# Mutating a minibinder against a PAS domain-containing protein

The target was a PAS domain-containing protein from Rhodospirillales.

Target sequence: MVHISTIGQKLYSNYMIDSSLDWLPDGATFPVARQEGDIALCRSPVCLELVRYWQGLAARSGGRPEWGQVRLIDLYKIATFLAVKDVIDDGTDFRNRFWGTGLTDALGFEGTNKRISAYEPASMRDAVHQRYTRIARTGLPEMLRGYIASMPGHEHVPFELVHLPLWGEGEGVRQIISAYQFGFVAEADED

Starting minibinder sequence: DEWLERVKNLKNAKEFKELVKEYLKEEKPKSTKDERREFLFAVAVFAAENGMTDEEVSVAKDI

The predicted pose of the binder on its target:
């Protein structure tokens, strides 16, 4: 016996996957952004730990922390959820210098040494590239919340993510450090 | 990189401390701060994956 809701759910799941088919060539998962904003909106412990670390560096560097000041061992408790991208090709591309194992586990994608320009699918590549380009150009940190999409019919895993710029010595933004907290659902901020 | 491979083969906090002490003695004096960042990240990931305490990690603060 076929239930309309079961068929509808299956078709909806397939449509979601099909509408992002360029995202899942081999069944990998990836983040779908739902909200973007200022890092003052961060609430997750993982993202807050990175934000506090970055703000401490910013206080000692005139608001522009440098990559050379970052000591990843000081962040060891969250290191599996960190990524660091280098700004390359005169600001037109980005390469993962570091990619935490927790990101690989949660996303099903091994990002080490990957360039954003090589990301699949094209829709994700373009969205991520636009976001990183904006951060590198403006020097403004960004927070993001969303859900991880996976196989059809699988539950979405919520996440919070933060992107924090790092300056080169006497130069513009040359790295972007990021932290993810998976399984995080923020309470309403309007309280 | 020989040091990064050794990090991959660590089994516990005792081996972690021994490897880091060796790195401080042998590699730190002939490396730049930027060159050490890959090693720092690798040991930080190991420490997180193995639930190491602040005291156990403390030797790595000297890298």
């Amino acid at each position: 016996m076929v239930h309309i809701s079961t068929i509808g759910q299956k078709l909806y799941s397939n449509y979601m996957i099909d509408s992002s088919l360029d995202w899942l060539p081999d069944g990998a998962t990836f983040p779908v952004a739902r909200q973007e904003g200022d890092i003052a909106l961060c609430r997750s412990p993982v993202c807050l730990e990175l934000v506090r670390y970055w703000q401490g560096l910013a206080a000692r560097s005139g608001g522009r922390p440098e990559w050379g000041q970052v000591r990843l061992i000081d962040l060891y408790k969250i290191a599996t959820f960190l990524a660091v991208k280098d700004v390359i090709d005169d600001g037109t591309d980005f390469r993962n210098r570091f990619w935490g194992t927790g990101l690989t586990d949660a996303l099903g994608f091994e990002g080490t040494n990957k360039r954003i320009s090589a990301y699949e699918p094209a829709s994700m590549r373009d969205a991520v590239h636009q976001r990183y380009t904006r951060i590198a150009r403006t020097g403004l940190p960004e927070m993001l919340r969303g859900y991880i999409a996976s196989m059809p019919g699988h539950e979405h895993v919520p996440f919070e993510l933060v992107h924090l710029p790092l300056w080169g010595e006497g130069e513009g933004v040359r790295q972007i450090i990021s932290a993810y907290q998976f399984g995080f659902v923020a309470e309403a901020d309007e309280d | 990189d020989e040091w990064l491979e050794r990090v991959k083969n660590l089994k516990n906090a005792k081996e972690f401390k021994e490897l880091v002490k060796e790195y401080l003695k042998e590699e730190k004096p002939k490396s730049t701060k930027d060159e050490r960042r890959e090693f720092l990240f690798a040991v930080a990931v190991f420490a997180a994956e193995n639930g190491m305490t602040d005291e156990e990690v403390s030797v790595a603060k000297d890298i």

All structures and binding effects described here were computed, and it would take experiments to confirm them.

1. Mutating binder Phe41 to Val was predicted to impair binding severely. From helix 3, the phenylalanine ring had rested against target Leu72, Phe98 and Trp99, whereas the valine variant could not be placed reliably on the target. A short, branched side chain probably could not fill this hydrophobic patch. The starting sequence remained the working design.

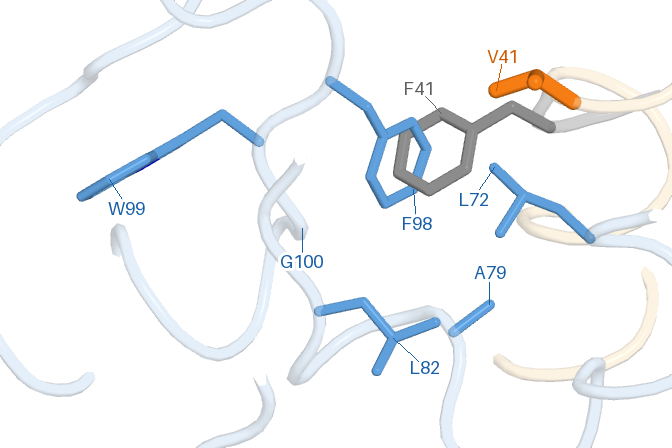
Binder Phe41 to Val, with the old side chain in gray, the new one in orange and target residues, including Leu72, Phe98 and Trp99, in blue. Only one of the repeated predictions is pictured each time, with dashes for its possible hydrogen bonds; the text follows the consensus of the predictions, so the two can differ.

2. With binder Ala48 changed to Phe, predicted affinity fell sharply. The alanine, in helix 3, had only grazed target Tyr76, Lys77 and Thr80, and no dependable bound arrangement emerged with phenylalanine. Light contact need not mean spare room, and the ring may have been too large for the gap. Ala48 was retained.

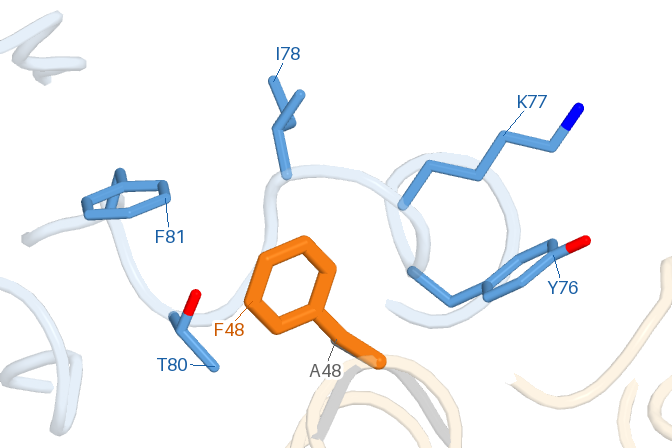
Binder Ala48 to Phe, overlaid on the earlier design's pose near target Tyr76, Lys77 and Thr80.

3. The binder mutation Ala44 to Leu was predicted to stabilize the complex. Alanine at this helix 3 position had touched target Ile73 and Tyr76; leucine kept both and also reached Leu72, probably filling the hydrophobic surface more completely. Binder Phe41 and Val45 gained contacts with target Gly100 and Thr101, respectively, while binder Arg37, Leu40 and Ala47 lost their respective packing against target Gly68, Ile73 and Tyr76. This variant became the working design.

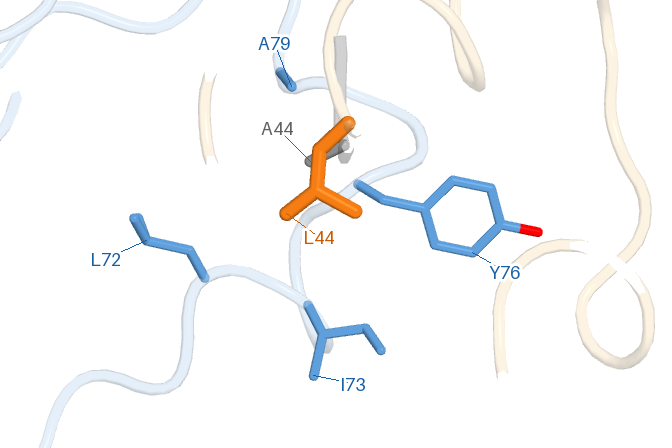
Binder Ala44 to Leu beside target Leu72, Ile73, Tyr76 and Ala79.

4. Changing binder Ala60 to Val, in helix 4, was computed to be highly unfavorable. The alanine had made only marginal contact with target Ile73, and the variant had no convincing position on the target. The contacts did not explain why so modest an enlargement cost so much, and the working design stayed as it was.

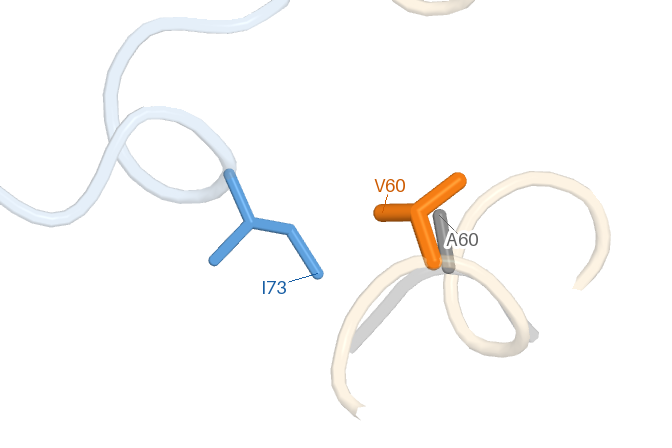
Binder Ala60 to Val next to target Ile73.

5. When binder Lys21 to Glu, Arg37 to Glu and Ala60 to Val were combined, predicted affinity rose greatly. Arg37, in helix 3, had lain against target Trp67 and hydrogen-bonded to its backbone; Glu37 instead formed a salt bridge with target Arg97. Val60 now sat against target Ile73, while position 21, in helix 2, had no lasting contact in either form. The new charge pair plausibly helped, but no single mutation could be credited. Since Val60 alone had fared badly, its effect apparently depended on the rest of the sequence. All three mutations were carried forward.

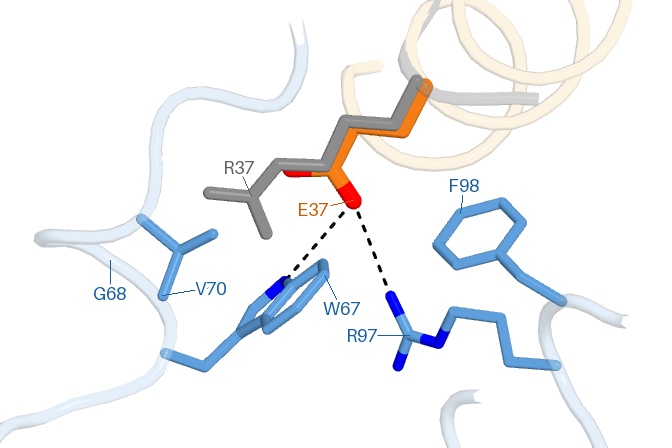
Binder Arg37 to Glu among target Trp67, Gly68, Arg97 and Phe98.

6. Binder Glu27 to Gln left predicted affinity essentially unchanged. Neither side chain made persistent contact with the target from this site in helix 2, so its charge probably mattered little to the interface. The working design kept Glu27.

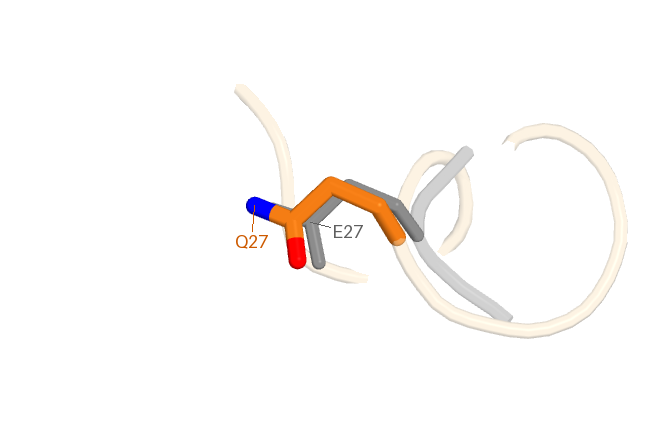
Binder Glu27 to Gln, with no target residue near enough to be shown.

7. Together, binder Met52 to Pro, Asp54 to His and Val57 to Ile were predicted to destabilize the complex severely. The backbone of loop residue Met52 had hydrogen-bonded to target Tyr76. In helix 4, Asp54 had also hydrogen-bonded to that tyrosine and paired with target Lys77, while Val57 had leaned on target Ile73 and Tyr76. The variant gave no reliable complex, perhaps because several partners of one tyrosine were disturbed at once. The individual effects could not be separated, and none of the mutations was kept.

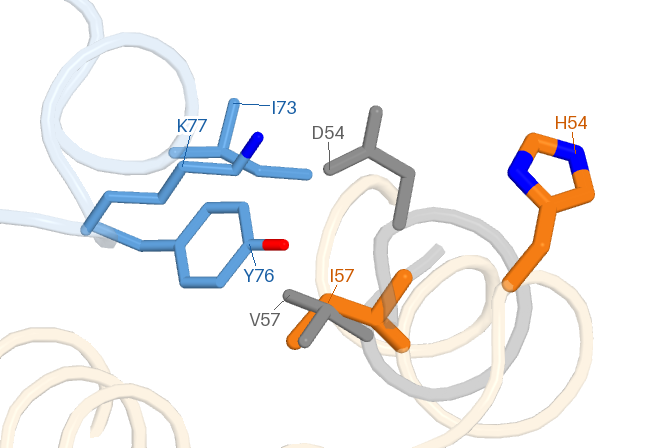
Binder Val57 to Ile and Asp54 to His, overlaid on the earlier design's pose beside target Ile73, Tyr76 and Lys77.

8. At the binder's C-terminus, Ile63 to Phe was predicted to impair binding. Neither residue engaged the target consistently, so the contacts offered no explanation for the loss. Ile63 stayed in place.

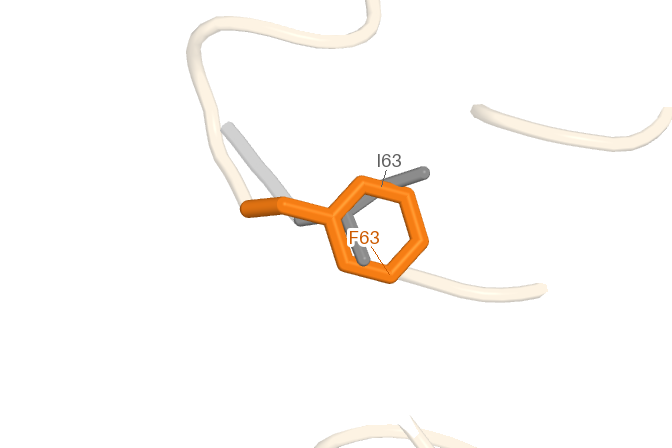
Binder Ile63 to Phe, with no target residue within drawing range.

9. Predicted affinity fell steeply on mutating binder Glu49 to Lys. The glutamate, in helix 3, had rested on target Thr80 and hydrogen-bonded to target Thr101, but lysine merely brushed both. A carboxylate can accept a hydrogen bond from threonine and a charged amino group cannot, which may account for the difference. The mutation was dropped.

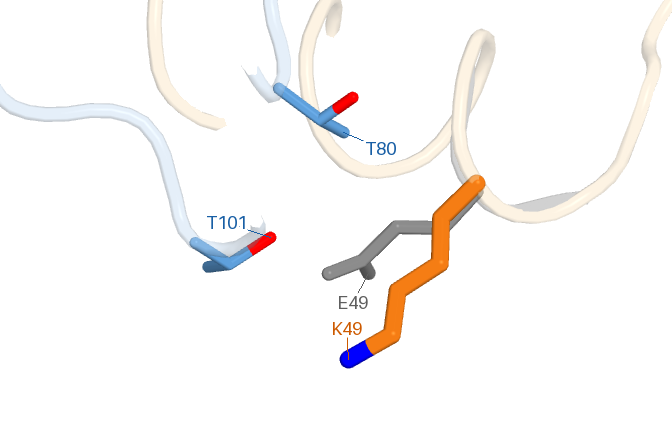
Binder Glu49 to Lys near target Thr80 and Thr101.

10. A variant carrying binder Glu37 to Leu, Ala48 to Phe and Met52 to Leu was computed to be strongly unfavorable. In the working design, these positions had supplied the salt bridge to target Arg97, packing against target Lys77 and a backbone hydrogen bond to target Tyr76. No trustworthy binding geometry remained. Phe48 was a likely contributor, given its effect alone in variant 2, although losing the charge pair could also have mattered. The working design was unchanged.

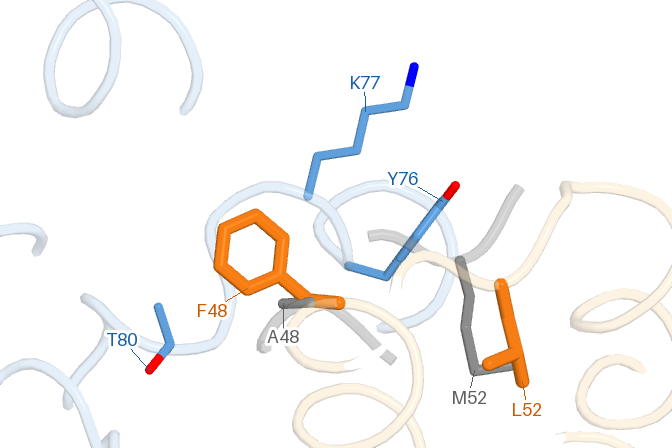
Binder Ala48 to Phe and Met52 to Leu alongside target Tyr76, Lys77 and Thr80.

11. Mutating binder Asp54 to Asn was computed to be roughly neutral. Asparagine preserved the backbone and side-chain hydrogen bonding to target Tyr76 but gave up the salt bridge to target Lys77. This suggested that the charge was dispensable as long as a polar group of similar shape remained. With no clear gain, Asp54 was retained.

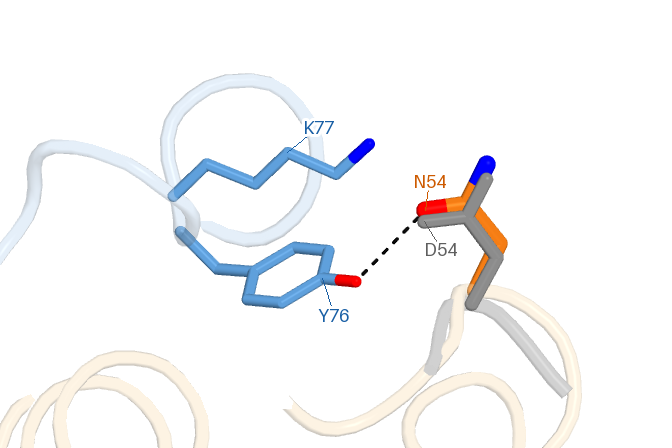
Binder Asp54 to Asn beside target Tyr76 and Lys77.

12. Binder Asp54 to Trp was predicted to destabilize the complex greatly. The indole lay against target Ile73 and Tyr76, and the backbone hydrogen bond to Tyr76 survived, but the side-chain hydrogen bond and the salt bridge to target Lys77 disappeared. Because asparagine had managed without that salt bridge, the missing hydrogen bond or the added bulk was the likelier cause. The variant was set aside.

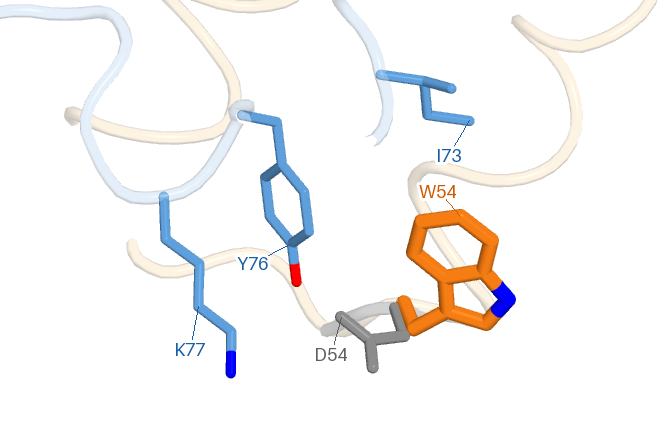
Binder Asp54 to Trp with target Ile73, Tyr76 and Lys77.

13. The combination of binder Asn9 to Lys, Glu37 to Arg and Met52 to Leu was predicted to impair binding. Arg37 traded the salt bridge with target Arg97 for hydrogen bonds to the backbone of target Trp67, Gly68 and Val70. Binder Glu38 picked up target Arg97 and Phe98, and binder Asp34 hydrogen-bonded to target Trp67. However, binder positions 52 and 54 both lost their backbone hydrogen bonds to target Tyr76, while position 9, in helix 1, remained uninvolved. The losses may have outweighed the gains, though no one mutation could be blamed. None was adopted.

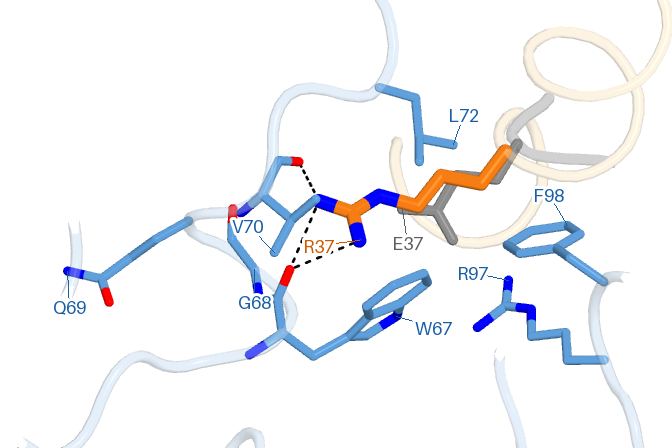
Binder Glu37 to Arg among target Trp67, Gly68, Val70, Arg97 and Phe98.

14. Changing binder Val60 to Tyr caused a large fall in predicted affinity. Tyrosine still contacted target Ile73, as valine had, and binder Val45 even gained a contact with target Thr80. The contacts therefore did not account for the result, although the large polar ring may have fitted this aliphatic surface poorly. Val60 was kept.

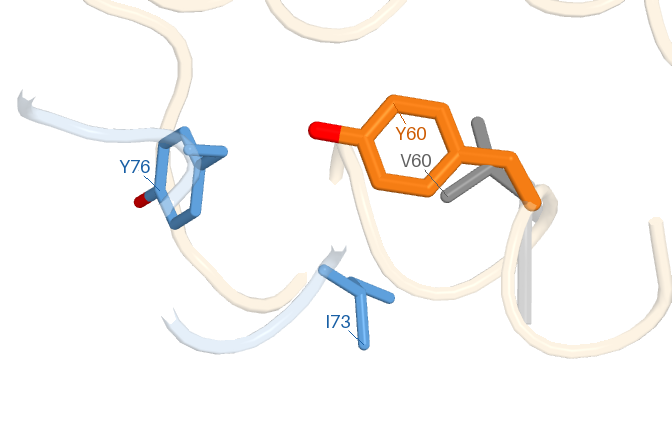
Binder Val60 to Tyr near target Ile73 and Tyr76.

15. Predicted affinity hardly moved with binder Val45 to Leu. Both residues reached from helix 3 to target Ala79, and leucine exchanged a contact with target Thr101 for one with Thr80. The site appeared to accept either aliphatic side chain, and the working design retained valine.

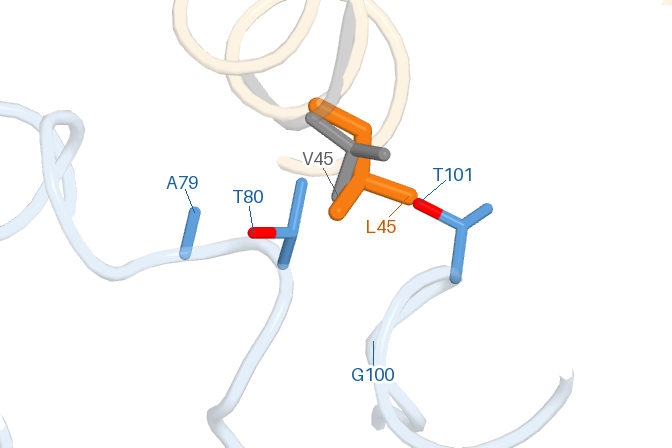
Binder Val45 to Leu beside target Ala79, Thr80, Gly100 and Thr101.

16. The binder mutation Glu49 to Leu was computed to be very unfavorable. Leucine maintained the packing against target Thr80 but could not hydrogen-bond to target Thr101. Taken with the lysine in variant 9, this suggested that the position needed a hydrogen-bond acceptor and that packing alone was insufficient. Glu49 remained.

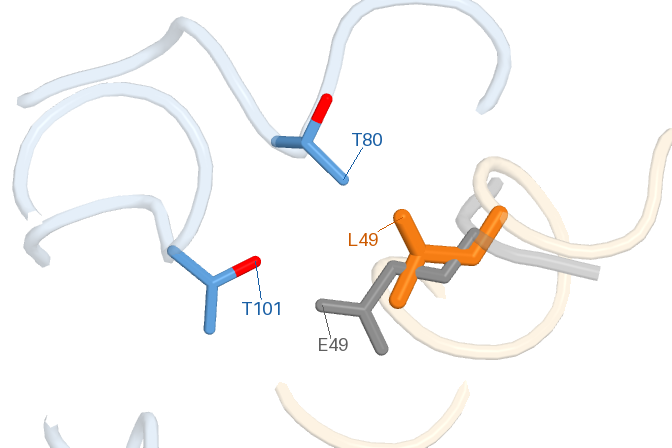
Binder Glu49 to Leu with target Thr80 and Thr101.

17. Mutating binder Ala48 to Gly was predicted to improve binding. Alanine had pressed against target Lys77, whereas glycine only skimmed target Tyr76 and Lys77. Nearby, target Thr80 gained packing from binder Val45 and a hydrogen bond from binder Glu49. Glycine usually costs a helix some stability, but removing the methyl group may have let these neighbors settle closer, a reading consistent with the poor result for phenylalanine here. This variant became the working design.

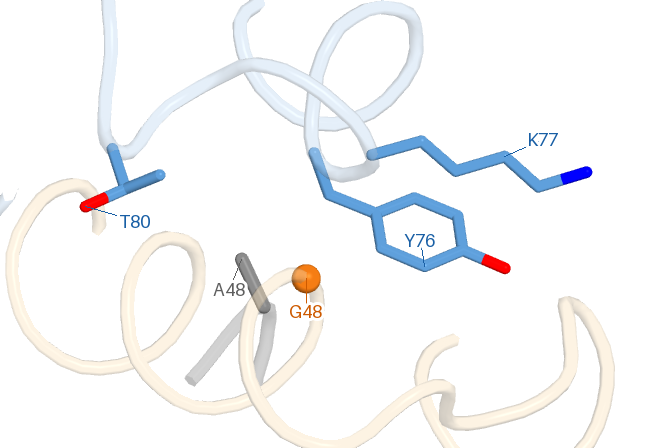
Binder Ala48 to Gly next to target Tyr76, Lys77 and Thr80.

18. Binder Asp34 to Phe made no appreciable difference to predicted affinity. The aspartate, in helix 3, had formed a salt bridge with target Arg97; phenylalanine instead lay against that arginine and made a backbone hydrogen bond to it. One kind of interaction seemed to compensate for the other, and Asp34 was kept.

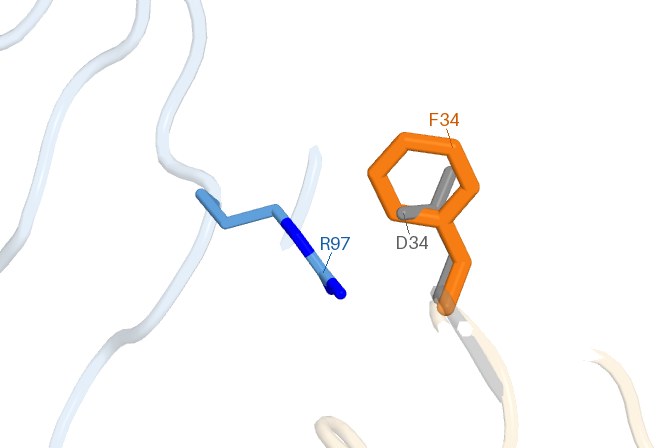
Binder Asp34 to Phe beside target Arg97.

The best design overall was variant 17, whose predicted affinity was far above that of the starting sequence and whose interface was modelled with confidence. It carried Lys21 to Glu, Arg37 to Glu, Ala44 to Leu, Ala48 to Gly and Ala60 to Val.

Final minibinder sequence: DEWLERVKNLKNAKEFKELVEEYLKEEKPKSTKDEREEFLFAVLVFAGENGMTDEEVSVVKDI

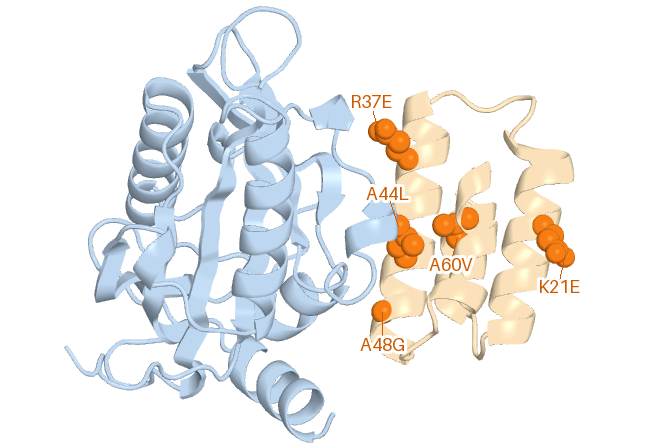
The whole final complex, with the target in pale blue, the binder in pale orange and the side chains that differ from the start as orange spheres.

For this target, the predictions favored a hydrophobic center on binder helix 3. Aromatic Phe41 covered target Leu72, Ala79, Phe98, Trp99 and Gly100, and Leu44 spanned target Leu72, Ile73 and Tyr76. Either valine or leucine served at binder position 45. From helix 4, Val57 and Val60 added compact aliphatic contacts with target Ile73, although Val60 was accepted only in company with Glu21 and Glu37.

Around that center, the predictions favored specific polar partners: glutamate at binder position 49 to hydrogen-bond with target Thr80 or Thr101, and aspartate or asparagine at 54 to engage target Tyr76 together with the backbone of binder Met52. The best design met target Arg97 with Glu37 and Asp34, though the former was never tested alone and the latter could be phenylalanine. Binder position 48 did best with the smallest residue, glycine. The changes to avoid were shrinking Phe41 to valine, replacing Glu49 with a side chain unable to accept a hydrogen bond, and placing bulky aromatic residues at binder positions 48, 54, 60 or, less severely, 63.